# Nanobody mutants against a Mucilaginibacter DUF2750 domain-containing protein

Target sequence: MESPEIVKHTWQQLVERLTTRFNSEGYQVVQFQHHDQVFGSCYIIWSNNQEALRLTWDGKECWFLLEETMLPISAQSPWQEIIVMPFDPDEHDALYAKTLIDDIMDSLE

Starting nanobody (numbered sequentially, not by an antibody scheme): QVQLVESGGGLVQAGGSLRLSCAASGSTDSVRNVGWYRQAPGKERELVAAIGRSGIITYYADSVKGRFTISRDNAKNTVYLQMNSLKPEDTAVYYCAANVRGEYRLYWGQGTQVTVSS

Predicted structure:
């Protein structure tokens, strides 16, 4: 049960930076989950009083996905994608991972 | 506000090529990630390709890998989709959509029709 270390590191950096940014805008972490295949797929959700944002690493599709929805959150929530950033750990290196993080954070500034 | 206008669609024979353009106007410095989506009649809209502001991070749906290339020219505020080896199943309305700095939604163009004949 493992994801490549570069994916784990990228995820940790993204979550740290996004949480800082979203906390400054009144969002707080309300949910997170790792699937049984540890870092095969995982997500985290931040929410304020009206809407939620979700970051997903999809280990099957090999992408980071940022989505939004309105409250309340349920299995039927209509999540709408905002940012899709592919990351193939077999082809992409640390410079690519840094560029990916920078592109995501620039999208939110 | 940002406005997106697609162009370059048309009728083409299978095996042919088209180049779509997505030109941004308005607050173009705020445009970040851009994606191309397509919707065929009776089908769900699907993401075909996407590109980050850097121009380096790109996504392609499996159905178009190796045939389509997304690129951007930030000086012209335009994103391109080069579509080669077109197939009838590529027939759809193609839309560009972009996220804008600090906004948690997508801005959409009006779409351009691509029709690939046998």
């Amino acid at each position: 049960m493992e994801s490549p270390e570069i994916v784990k590191h990228t995820w940790q950096q993204l979550v740290e930076r996004l949480t800082t940014r979203f906390n400054s805008e009144g969002y707080q972490v309300v949910q997170f989950q790792h699937h049984d295949q540890v870092f095969g797929s995982c997500y985290i959700i931040w929410s304020n009083n009206q809407e939620a944002l979700r970051l997903t690493w999809d280990g099957k599709e090999c992408w980071f996905l940022l989505e939004e929805t309105m409250l309340p959150i349920s299995a039927q929530s209509p999540w709408q994608e905002i940012i899709v950033m592919p990351f193939d750990p077999d082809e992409h290196d640390a410079l690519y991972a840094k560029t990916l993080i920078d592109d995501i954070m620039d999208s939110l500034e | 506000q940002v406005q997106l206008v697609e162009s370059g669609g048309g009728l083409v024979q299978a095996g042919g090529s088209l180049r779509l353009s997505c030109a941004a106007s308005g607050s173009t410095d705020s445009v970040r990630n851009v994606g191309w989506y397509r919707q065929a009649p009776g089908k769900e809209r699907e993401l075909v390709a996407a590109i980050g502001r850097s121009g380096i991070i790109t996504y392609y749906a499996d159905s178009v890998k190796g045939r389509f290339t997304i690129s951007r020219d930030n000086a012209k505020n335009t994103v391109y989709l080069q579509m080669n080896s077109l197939k009838p199943e590529d027939t759809a309305v193609y839309y560009c959509a972009a996220n804008v700095r600090g906004e948690y939604r997508l801005y959409w163009g009006q779409g351009t029709q691509v029709t690939v004949s046998s």

All structures and binding outcomes here are computed predictions, not measurements.

## The CDR loops

Predicted affinity for the R32N mutant goes down relative to the starting design. The mutation replaces a long, positive CDR1 side chain with a short, neutral amide. Neither design has a reliable pose, so contacts cannot explain the difference.

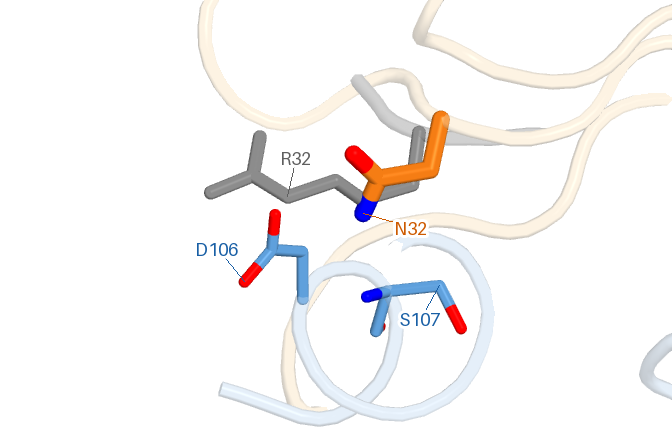
R32N near target Asp106 and Ser107, with the old side chain gray, the new one orange and target residues blue. Here and below, any dashes link polar atoms that lie close in one sampled model; the text counts only contacts that most of the models share.

For R32F, Y59D, R101F and G102Y together, the prediction is a setback. Aromatic rings enter CDR1 and CDR3 and an acid enters CDR2, but the binder's placement remains uncertain.

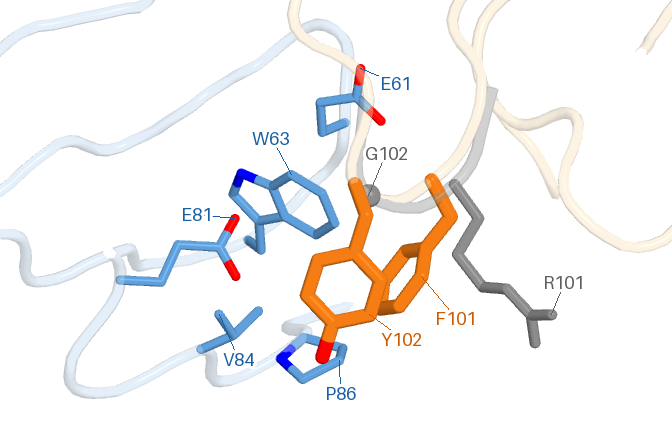
G102Y and R101F near target Trp63, Val84 and Pro86, with the old binder laid onto the new pose.

The mutant carrying V31I, I57S, R101S and Y104S is compared with the running best, and its predicted binding is worse. Serines replace bulkier side chains in CDR2 and CDR3, again without a dependable pose to interpret.

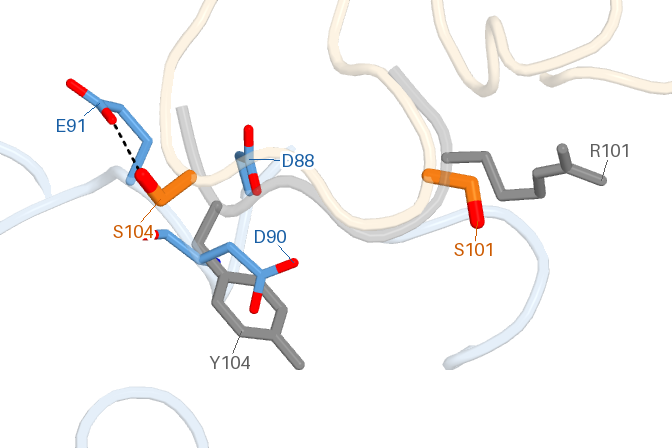
Y104S and R101S near target Asp88, Asp90 and Glu91, with the old binder laid onto the new pose.

Applying N33F, R101Y and G102D yields a looser predicted binder. Rings at CDR1 position 33 and CDR3 position 101, with an acid at 102, define no interface either. The starting design remains the running best.

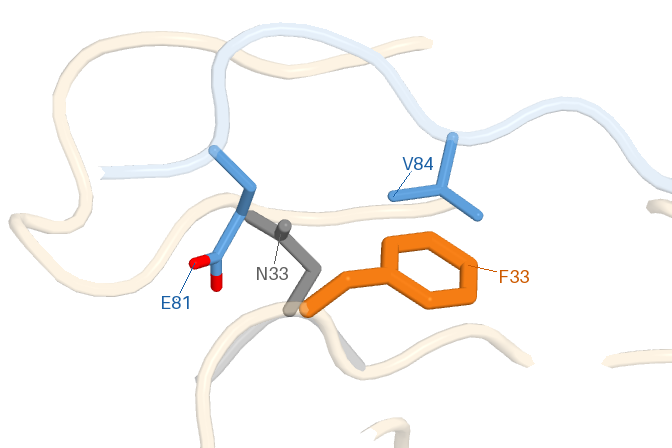
N33F near target Glu81 and Val84, with the old binder laid onto the new pose.

With D29S, R32N, G52L and R101N, predicted affinity rises sharply, and this mutant becomes the running best. A credible pose now appears. In CDR2, Leu52 lies against the target's helical Asp103 and Ile104. In CDR1, Asn32 touches target Ser107 and hydrogen-bonds to its backbone, while Ser29 makes no lasting contact. CDR3's Asn101 rests on target Glu109. Leucine plausibly supplies a nonpolar surface that glycine lacked, although the gain cannot be assigned to one mutation.

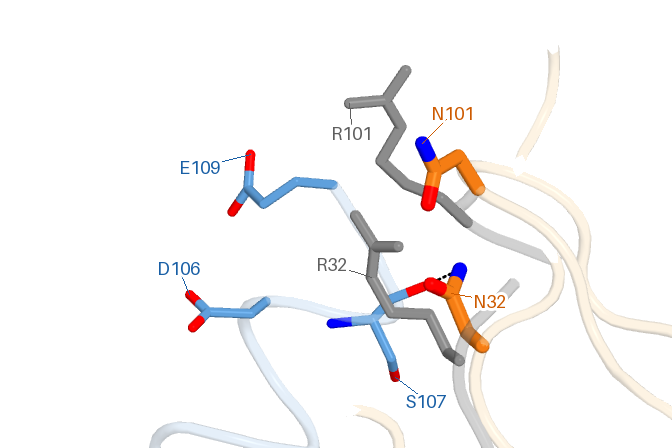
R32N and R101N beside target Asp106, Ser107 and Glu109.

## Tyrosines 59 and 104 and the surrounding loops

The predicted result for Y59V is a large setback. CDR2's Tyr59 lies on target strand residues Trp63 and Pro86. Valine keeps both contacts and adds target Val84, and the binder's Leu47 also reaches Trp63, so the contacts alone do not explain the loss. A broad ring may cover this nonpolar patch better than a short, branched side chain.

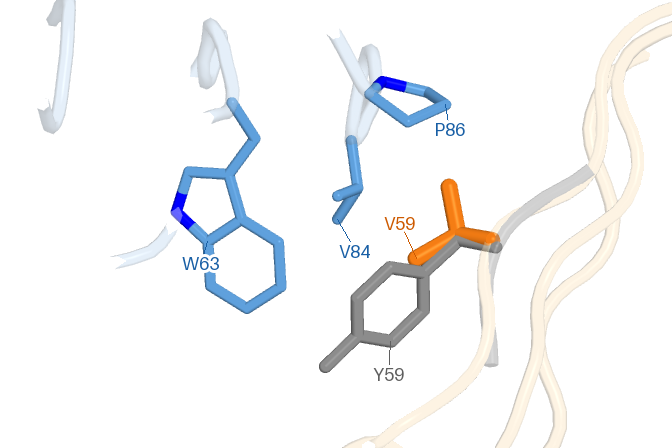
Y59V beside target Trp63, Val84 and Pro86.

The CDR3 mutant with V100T, G102E and Y104H is judged far worse than the running best in predicted binding. Tyr104 hydrogen-bonds to target Arg21 and Glu25 and nestles against Phe22, Glu25, Tyr27, Leu53 and Leu108. Histidine retains only the Glu25 bond and the Leu53 and Leu108 contacts. The binder's positions 100 and 102 lose their already marginal contacts, and its Ile57 leaves target Pro86. Poorer filling of the aromatic pocket is a likely contributor, though it is not tested alone.

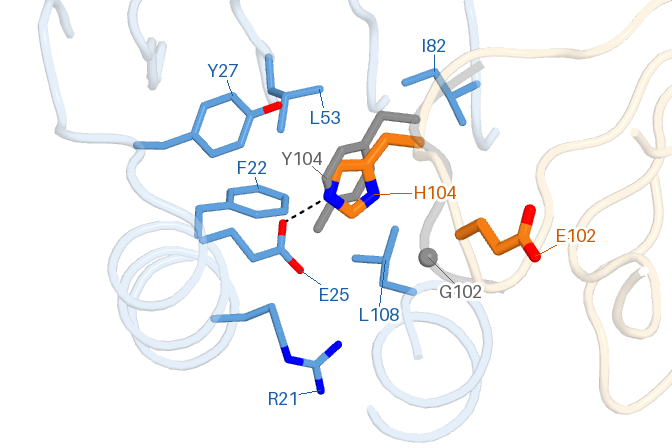
Y104H and G102E with target Arg21, Phe22, Glu25, Tyr27, Leu53 and Leu108.

Introducing N33G, R53Y, I57N and Y104V gives a much looser predicted binder, with no reliable pose. In the running best, Asn33 touches target Ile83 and hydrogen-bonds to Ser107, Arg53 bonds to the backbone of target Asp106, and Ile57 lies against target Pro86, Tyr96, Thr99 and Leu100. All of these are replaced along with the Tyr104 ring, so their shares of the loss cannot be separated.

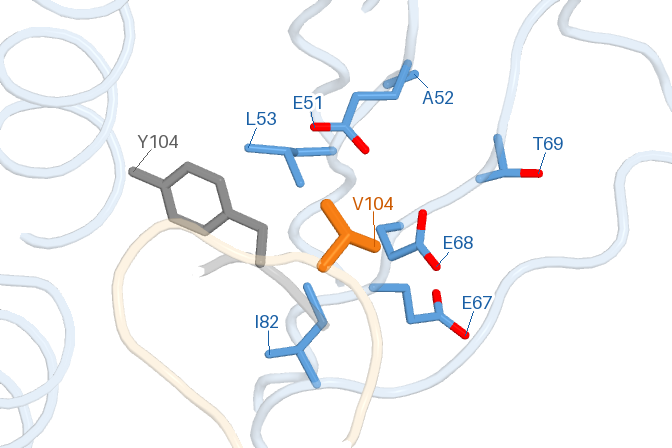
Y104V near target Glu51, Leu53 and Ile82, with the mutant laid onto the earlier pose.

Predicted affinity for the mutant combining L52K, T58S, Y104T and L106T falls steeply. Its pose is again uncertain. Lysine puts a charge where Leu52 meets target Ile104, while small threonines replace Tyr104 and Leu106, the latter a CDR3 contact with target Glu81 and Ile82. Thr58 only grazes target Pro86, so lost nonpolar packing at the other positions seems the likelier cause.

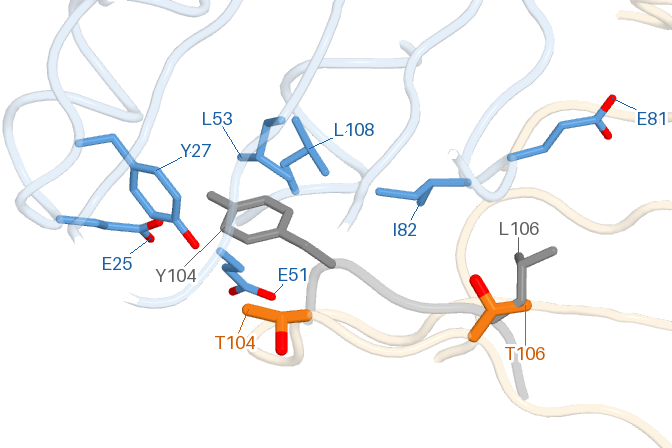
Y104T and L106T near target Tyr27, Leu53, Glu81 and Ile82, with the mutant laid onto the earlier pose.

## Positions facing the target's strand and last helix

For N99L, the prediction is an improvement, and the mutation is carried forward. CDR3's Asn99 touches target Ile83, whereas leucine reaches both Ile82 and Ile83. These greasy strand residues probably suit a hydrocarbon side chain better than an amide, which is costly to bury without hydrogen-bond partners. The binder's Tyr59 and Leu106 also pick up target Val84 and Gln80, respectively, while its Arg53 and Ile57 give up some packing.

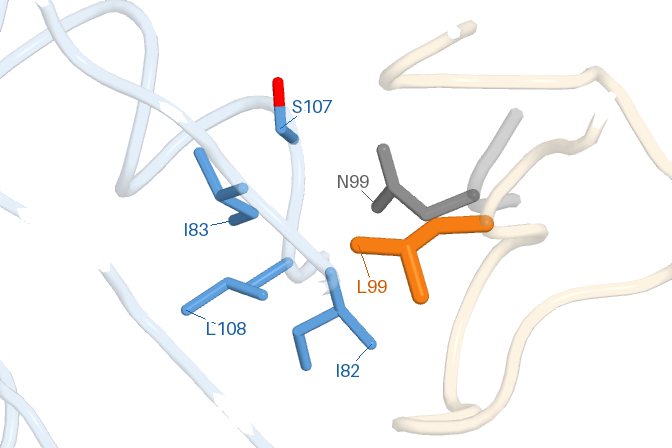
N99L beside target Ile82, Ile83, Ser107 and Leu108.

Against the new running best, the mutant with N33D, L52F, R53Y and Y59F is predicted to bind far worse. No trustworthy pose remains. Aspartate replaces the Asn33 amide that bonds to target Ser107, rings replace Leu52 and Arg53 beside target Asp103 and Asp106, and Tyr59 loses its hydroxyl. Crowding, or a more negative charge facing an acidic helix, could be responsible.

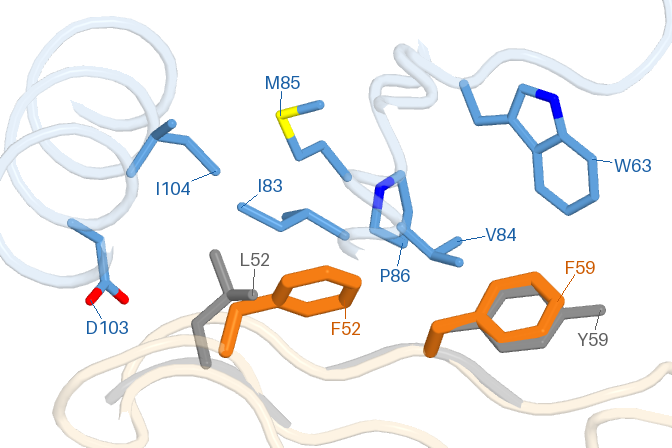
Y59F and L52F near target Trp63, Pro86, Asp103 and Ile104, with the mutant laid onto the earlier pose.

L52N, applied alone, yields a much looser predicted binder. Asparagine trades leucine's packing on target Asp103 for a hydrogen bond to it. The binder's Asn32 and Ser54 lose backbone-mediated bonds to target Ser107 and Asp103, its Asn33 leaves target Ile83, and its Asp62 approaches the like-charged target Glu61. New contacts with target Met85 and Ser107 evidently do not compensate. Leucine's nonpolar bulk may help seat the neighboring loops.

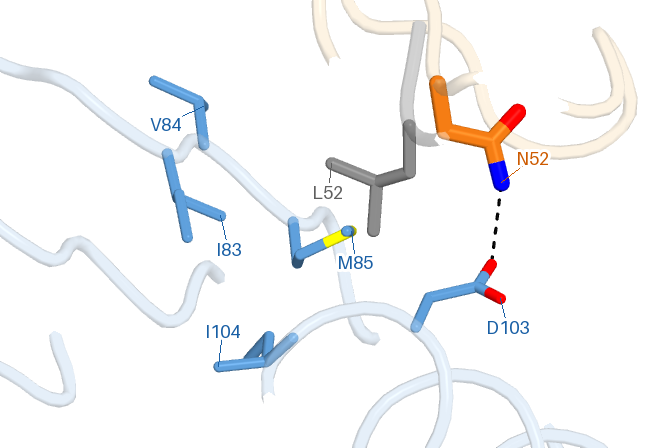
L52N beside target Ile83, Met85, Asp103 and Ile104.

With L52G, N101R and R105S, predicted affinity drops sharply. The pose becomes unreliable. The mutant removes the Leu52 side chain, replaces Asn101 beside target Glu109, and gives up the salt bridge from CDR3's Arg105 to target Glu51. The result fits a need for leucine at 52, without isolating it.

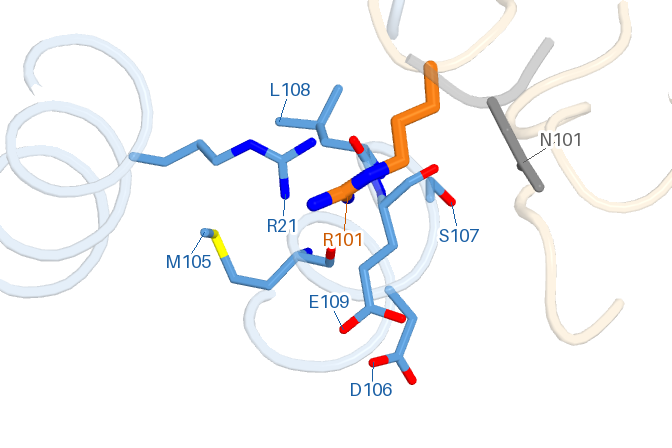
N101R near target Arg21, Asp106 and Glu109, with the mutant laid onto the earlier pose.

## The CDR3 flank and the CDR2 tip

For L99K, G102S, Y104F and R105G, the predicted outcome is a major setback, without a dependable pose. Lysine brings charge to the position facing target Ile82 and Ile83, phenylalanine lacks the hydroxyl for bonding to target Glu25, and glycine cannot pair with target Glu51. Any of these could matter, as could lost flexibility at the binder's Gly102.

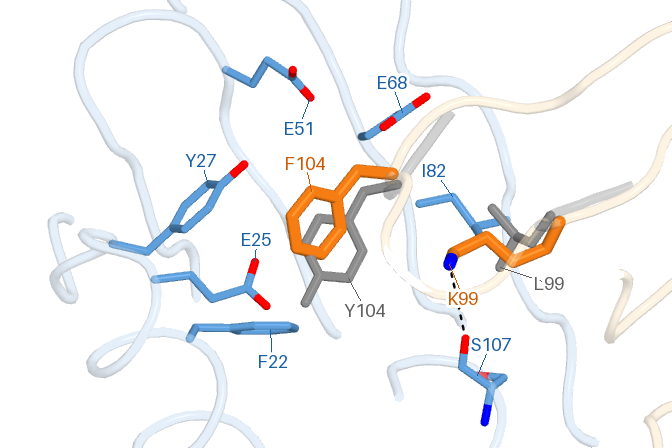
Y104F and L99K with target Phe22, Glu25, Tyr27 and Ile82.

The mutant carrying R53W, I57S and N101R is judged far worse than the running best in predicted binding. The binder shifts. Trp53 and Arg101 find no stable partners, losing the bond to target Asp106's backbone and the contact with Glu109. Position 57 moves from target Tyr96 and Leu100 to Pro78, and the binder's Asn33, Tyr37 and Leu52 also lose packing. Tryptophan may be a poor substitute for flexible, positive arginine beside the acidic helix end.

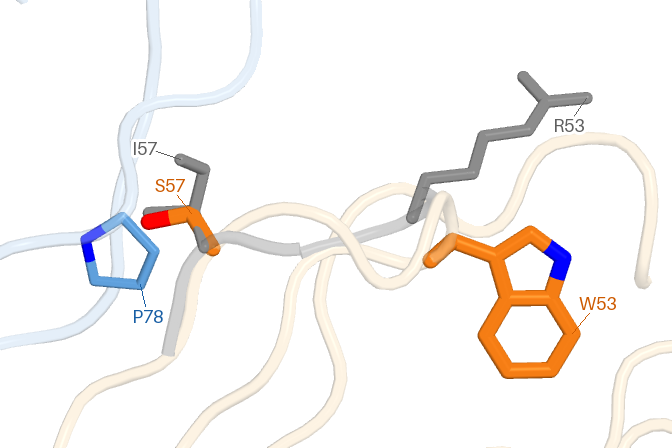
I57S and R53W with target Pro78, the old binder laid onto the new pose.

R105Y, applied to the running best, gives a much looser predicted binder. The salt bridge to target Glu51 disappears, and tyrosine makes no consistent contact in its place. The pose shifts, and framework Tyr37 leaves target Glu81. Arginine's charge may help orient CDR3 on this acidic surface.

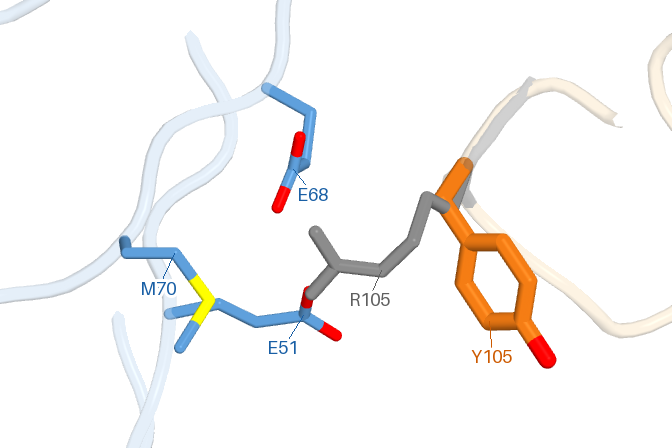
R105Y near target Glu51, Glu68 and Met70.

Predicted affinity for the mutant with N32R, I57S and N101R goes up, and it becomes the running best. Arg32 keeps contact with target Ser107 but hydrogen-bonds to the backbone of Glu109 instead, while Arg101 only brushes Glu109. Ser57 trades packing on target Tyr96 and Leu100 for contact and a hydrogen bond with Asp103. The binder's Asn33 and Tyr37 gain bonds to the backbone of target Ile82 and Glu81, respectively, though a few contacts elsewhere lapse. I57S and N101R fared poorly alongside R53W, which suggests that tryptophan was the problem there, although N32R could also account for the difference.

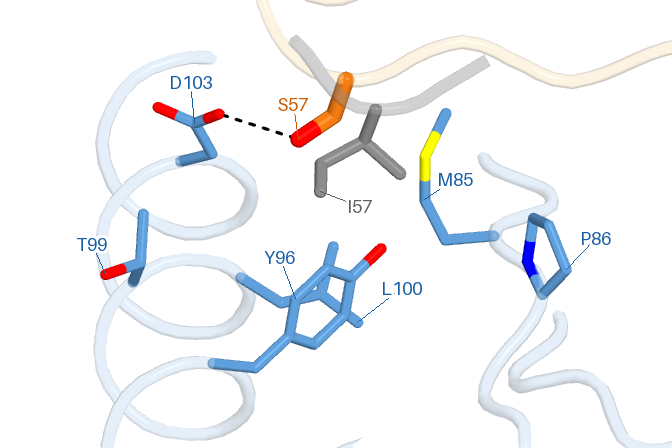
I57S beside target Tyr96, Leu100 and Asp103.

## What the target wants

That last mutant is the best overall, with a confident modelled interface and far stronger predicted binding than the start. Positions 32 and 101 have reverted to arginine, leaving D29S, G52L, I57S and N99L as the net mutations.

Final sequence: QVQLVESGGGLVQAGGSLRLSCAASGSTSSVRNVGWYRQAPGKERELVAAILRSGISTYYADSVKGRFTISRDNAKNTVYLQMNSLKPEDTAVYYCAALVRGEYRLYWGQGTQVTVSS

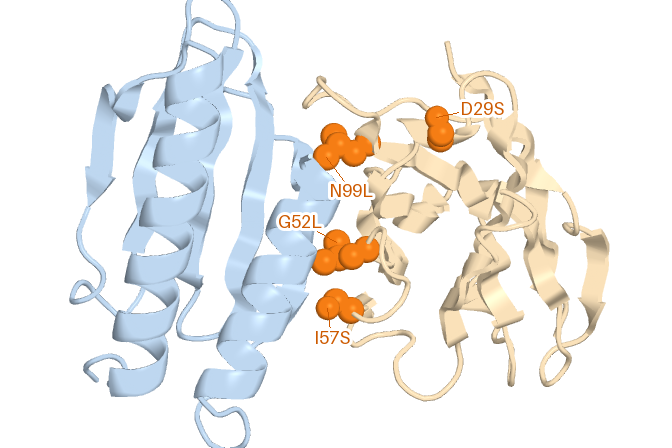
The final complex, with the target pale blue, the binder pale orange and side chains that differ from the start as orange spheres.

The predictions favor nonpolar side chains on the target's strands and last helix, and single mutations support three of them: Leu52 against target Met85, Asp103, Ile104 and Ser107; Leu99 on target Ile82; and Tyr59 over target Trp63, Val84 and Pro86. Tyr104 fills the pocket lined by target Phe22, Tyr27, Leu53 and Leu108 and bonds to Glu25, although it is only ever changed in combination.

Around this core, the models favor positive or hydrogen-bonding groups. Arg53 forms salt bridges with target Asp106 and Glu109, Ser54 and Ser57 bond to target Asp103, and Arg32, Asn33 and Tyr37 bond to the target backbone. Arg105 is preferred to tyrosine, even though its salt bridge is not seen in the final model.

The predictions argue against polar amides at binder positions 52 and 99 and against shrinking Tyr59, and less directly against small residues at 104 or aromatic rings at 53.